The target is a Cyanovirin-N domain-containing protein from the fungal family Orbiliaceae. Its binding site combines an exposed strand edge, available for backbone hydrogen bonds, with a hydrophobic patch formed by neighbouring strands and loops.

Target sequence: MKTTQIALSFLSSLLFSSQALALPTTSSETTPFYYSETLALPTSDAVNLEKRALATLTVIVCQNINGAQPCVGLDVTGAQVNQCINFQGAWNDSISSLRIGTTPGWGGCEFYLNWNCDTAILPAPNGAQYFDLRYVENNLNRNDMISSFRCVARA

Starting minibinder, 90 residues: NFSEAEKEAIEELIKRMRELVDSGASEEEFIKVLKELAEVLKDIVWISVMPNSDKPGLFVSQDDGNYDVYIFDSPKEMLEALEEVWKKLQ

Every structure and every effect on binding here is computed rather than measured.

In the starting model, binder Y67 and V69 in strand 3 pair with the backbone of target C84, N86 and Q88. The binder's strand 1 and helix 2 hold the target's N-terminal stretch, T4 to S9. Each trial makes one substitution in the binder and compares it with the parent sequence, meaning the best design so far.

## Trial 1: D43W

Binder D43, in a loop, only grazes target K2. With the parent sequence as the baseline, D43W lowers predicted affinity. The variant has no reliable pose, so contacts cannot explain the loss, though a bulky indole may suit this loop less than a small, charged group.

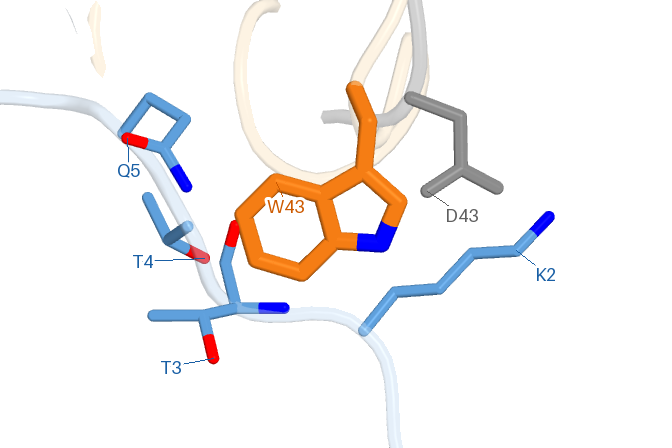
D43W laid onto the parent's pose near target K2, T3, T4 and Q5, with the old side chain gray, the new one orange and target residues blue. These views use one predicted model apiece and draw its polar contacts as dashes; only those that persist from model to model count as bonds in the text.

## Trial 2: N66L

Binder N66, in strand 3, rests against target C84. The modelled interaction of the N66L variant loses strength against the parent sequence. Its placement is uncertain. Leucine is similar in size to asparagine, which suggests that the polar amide matters here.

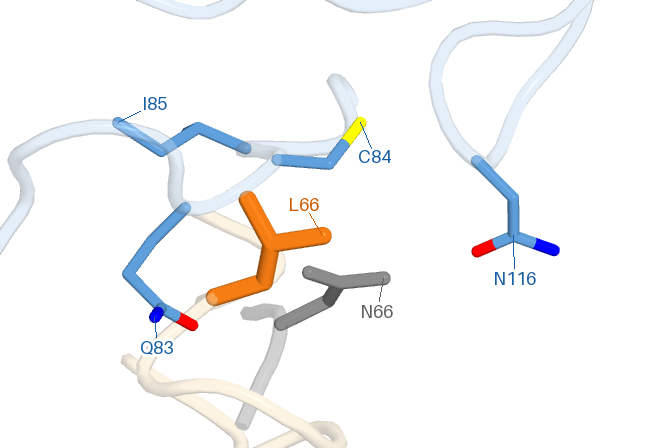
N66L laid onto the parent's pose near target Q83, C84, I85 and N116.

## Trial 3: I71M

Binder I71, also in strand 3, nestles among target L39, V72 and W91. With I71M, predicted binding comes out weaker, and no dependable complex emerges. Methionine is still hydrophobic, but its flexible chain probably fits this patch less snugly than branched isoleucine.

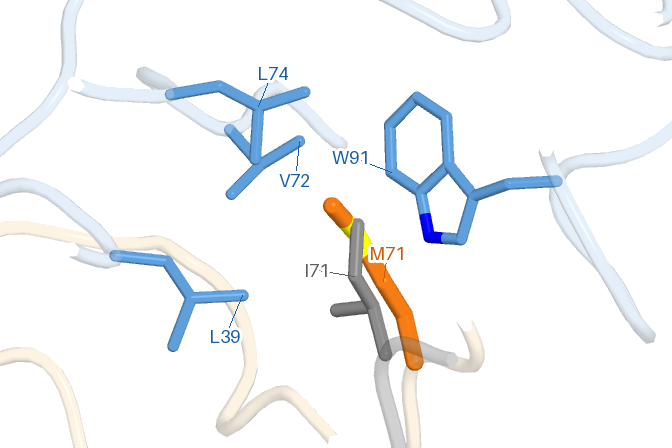
I71M laid onto the parent's pose near target L39, V72, L74 and W91.

## Trial 4: I31Y

Binder I31, in helix 2, makes only glancing contact with target L8. Under I31Y, computed binding suffers. The new contacts are unresolved, but the larger ring might disturb the binder's own helix packing.

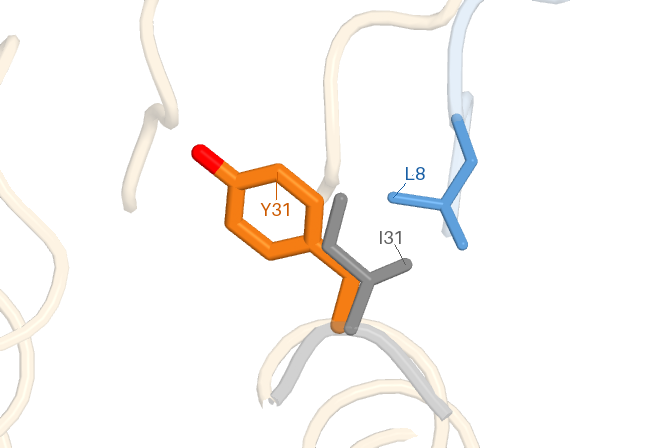
I31Y laid onto the parent's pose near target L8.

## Trial 5: Y70F

Binder Y70, in strand 3, lies against target Q88. Benchmarked against the parent sequence, Y70F ranks lower for predicted binding and cannot be placed with confidence. Only the hydroxyl is removed, so the ring's polar tip appears useful, although no specific hydrogen bond accounts for this.

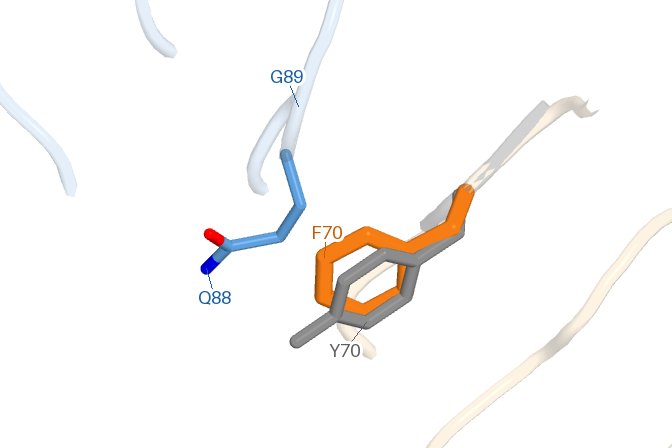
Y70F laid onto the parent's pose near target Q88 and G89.

## Trial 6: K42I

Binder K42, in a loop, touches target T4. For K42I, expected affinity is lower than for the parent sequence. The binding mode is unclear, but a branched hydrophobic residue may be harder for this loop to accommodate than flexible, charged lysine.

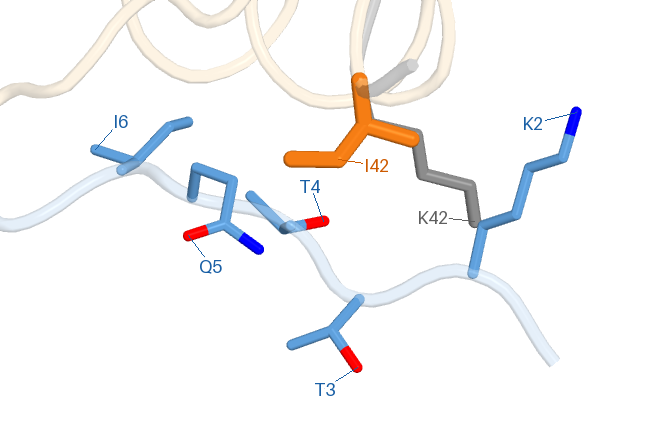
K42I laid onto the parent's pose near target K2 through I6.

## Trial 7: A38S

Binder A38, in helix 2, sits against target I6. Relative to the parent sequence, A38S lowers predicted affinity and leaves the pose in doubt. Serine is more polar and less favorable in helices than alanine, and either property could contribute.

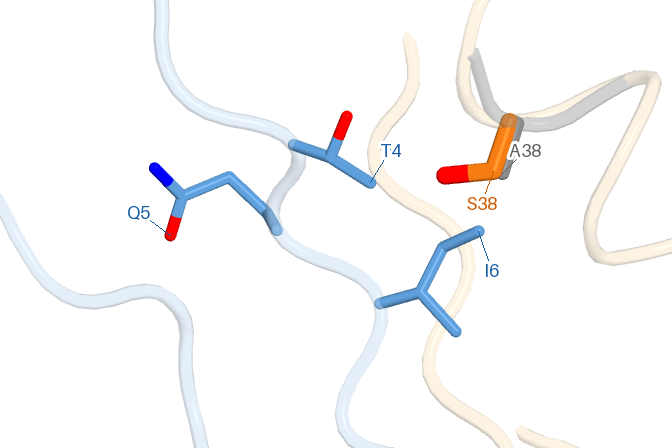
A38S laid onto the parent's pose near target T4, Q5 and I6.

## Trial 8: Y67Q

Binder Y67 contacts target P42 and Q83 while its backbone pairs with target C84 and N86. The modelled interaction of Y67Q loses strength, with no trustworthy pose. Glutamine can make the same backbone bonds, so the missing aromatic surface is the likelier cause. The starting design remains the parent sequence.

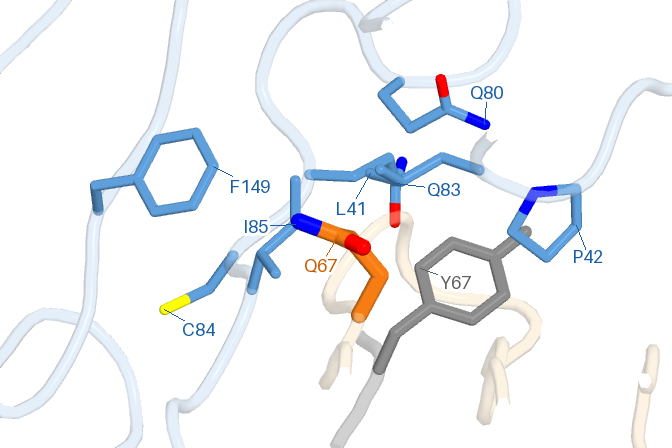
Y67Q laid onto the parent's pose near target residues including P42, Q83, C84 and I85.

## Trial 9: V45P

Binder V45 lies in a loop and has no consistent contact with the target. With V45P, predicted binding comes out far stronger, and this variant becomes the parent sequence.

The proline makes no lasting contact either, but the binder shifts. Binder M50 now meets target L41, binder N52 hydrogen-bonds to the backbone of target E37, and binder F59 trades target A40 for I85. Binder Y67 loses contact with target P42. Proline restricts backbone rotation, so it may shape the loop before strand 1 in a way that presents other residues more favorably.

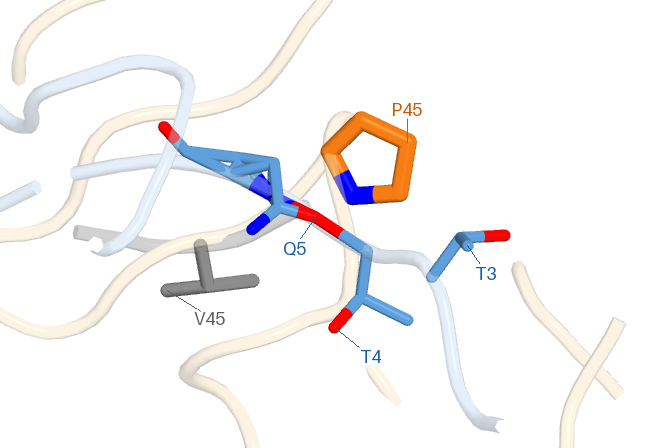
V45P near target T3, T4 and Q5, with the old binder laid onto the variant's pose.

## Trial 10: D68T

Binder D68, in strand 3, hydrogen-bonds to target N86 and Q88 and also leans on the latter. With D68T, computed binding suffers greatly, and the complex becomes uncertain. Although threonine generally suits strands, these two target amides probably need the particular reach and geometry of aspartate.

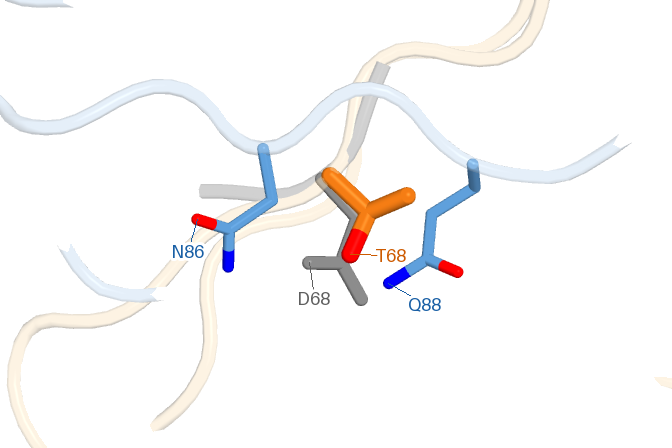
D68T laid onto the parent's pose near target N86 and Q88.

## Trial 11: K55L

Binder K55, in a loop, brushes target L39, P70 and C71. Against the parent sequence, K55L ranks far lower for predicted binding.

Leucine settles against target P70, but the pose changes. Binder N52 loses its hydrogen bond to the backbone of target T38, binder S53 loses one to target E37, and binder M50 leaves target L41. The local hydrophobic gain seems too small to repay these losses.

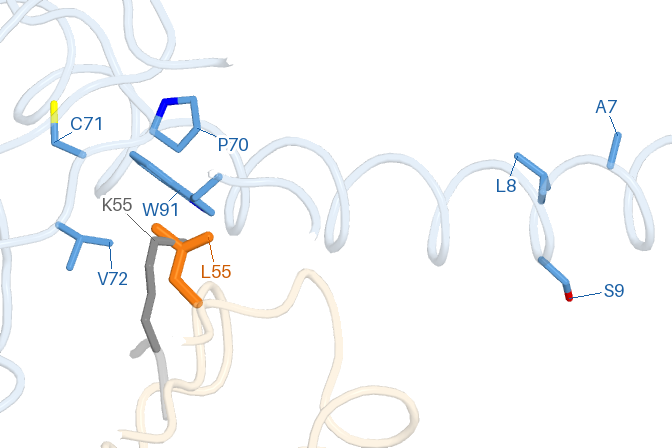
K55L near target residues including P70, C71, V72 and W91.

## Trial 12: M50K

Binder M50, in strand 1, lies across target L39, A40 and L41. For M50K, expected affinity is far lower than for the parent sequence.

Lysine only skims target L39 and A40, and the binder moves. Binder Y67 regains target P42, but binder F59, N66 and V69 lose target I85, N116 and F87, respectively. A charge is costly to bury, which probably keeps lysine from covering this nonpolar stretch.

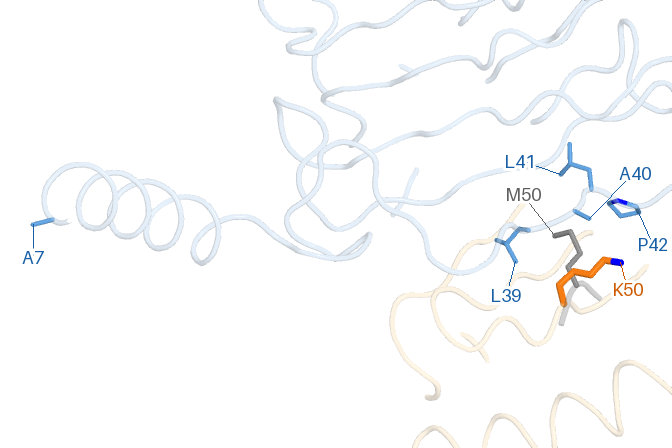
M50K near target A7, L39, A40, L41 and P42.

## Trial 13: D68E

This substitution returns to binder D68, the hydrogen-bond partner of target N86 and Q88. With the parent sequence as the baseline, D68E sharply lowers predicted affinity, and no reliable pose results. Glutamate keeps the charge but adds a methylene group. Together with D68T, this suggests that the position needs a precisely placed carboxylate.

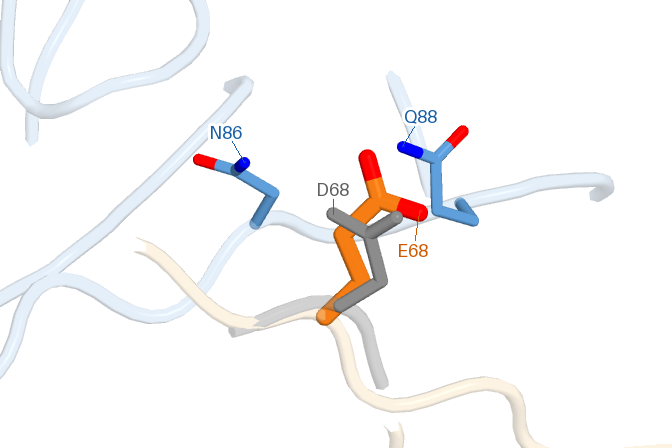
D68E laid onto the parent's pose near target N86 and Q88.

## Trial 14: S48L

Binder S48, in strand 1, touches target P42 in the current parent sequence. The modelled interaction of the S48L variant loses strength. Leucine keeps that contact, but the binder is displaced, separating its M50 from target L41 and its F59 from target I85. The extra bulk may hold the sheet away from the target.

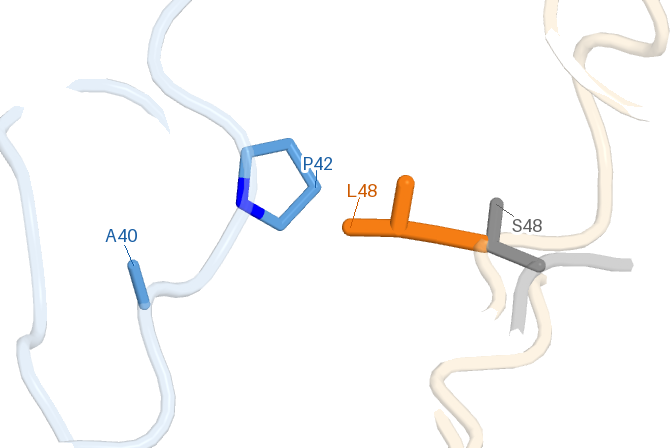
S48L near target A40 and P42, with the old binder laid onto the variant's pose.

## Trial 15: I44N

Binder I44, in the loop beside P45, has no persistent target contact. With I44N, predicted binding comes out stronger than for the parent sequence, and the substitution is kept. Asparagine has no regular partner on the target either, so contacts do not explain the gain. A polar, turn-friendly residue may simply suit this loop better.

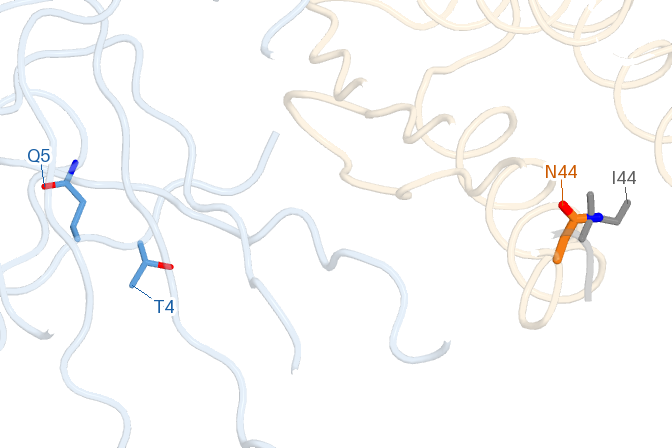
I44N near target T4 and Q5.

## What this target wants from a binder

The best design carries V45P and I44N. It ranks far above the start for predicted binding, and its interface is modelled with confidence.

Final sequence: NFSEAEKEAIEELIKRMRELVDSGASEEEFIKVLKELAEVLKDNPWISVMPNSDKPGLFVSQDDGNYDVYIFDSPKEMLEALEEVWKKLQ

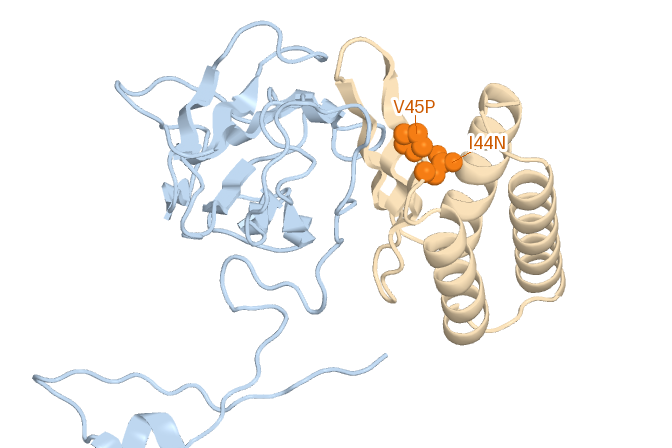
The final complex, with the target pale blue, the binder pale orange and the I44N and V45P side chains as orange spheres.

The predictions favor a binder that pairs with the target's strand edge, using the backbone of binder G65, Y67 and V69 against target C84, N86 and Q88. Along binder strand 3, they prefer asparagine at 66, tyrosines at 67 and 70, and aspartate at 68, where even glutamate is costly.

They also favor hydrophobic cover beside that edge: binder M50 over target L39 to L41, binder F59 against target L41, P42 and I85, and branched binder I71 among target L39, V72 and W91. Polar contacts complete the site, with binder N52 and S53 bonding to the target loop at E37 and T38, and binder Y67 to target D45. The target's N-terminal stretch is no longer a steady part of the interface.

In the binder's loop, the predictions favor asparagine at 44 and proline at 45, although neither holds the target directly. They disfavor a positive charge at binder position 50, added bulk at 48 and leucine at 55. The preferences at binder positions 66, 67, 70 and 71 are less certain, since each rests on a single substitution in the starting design.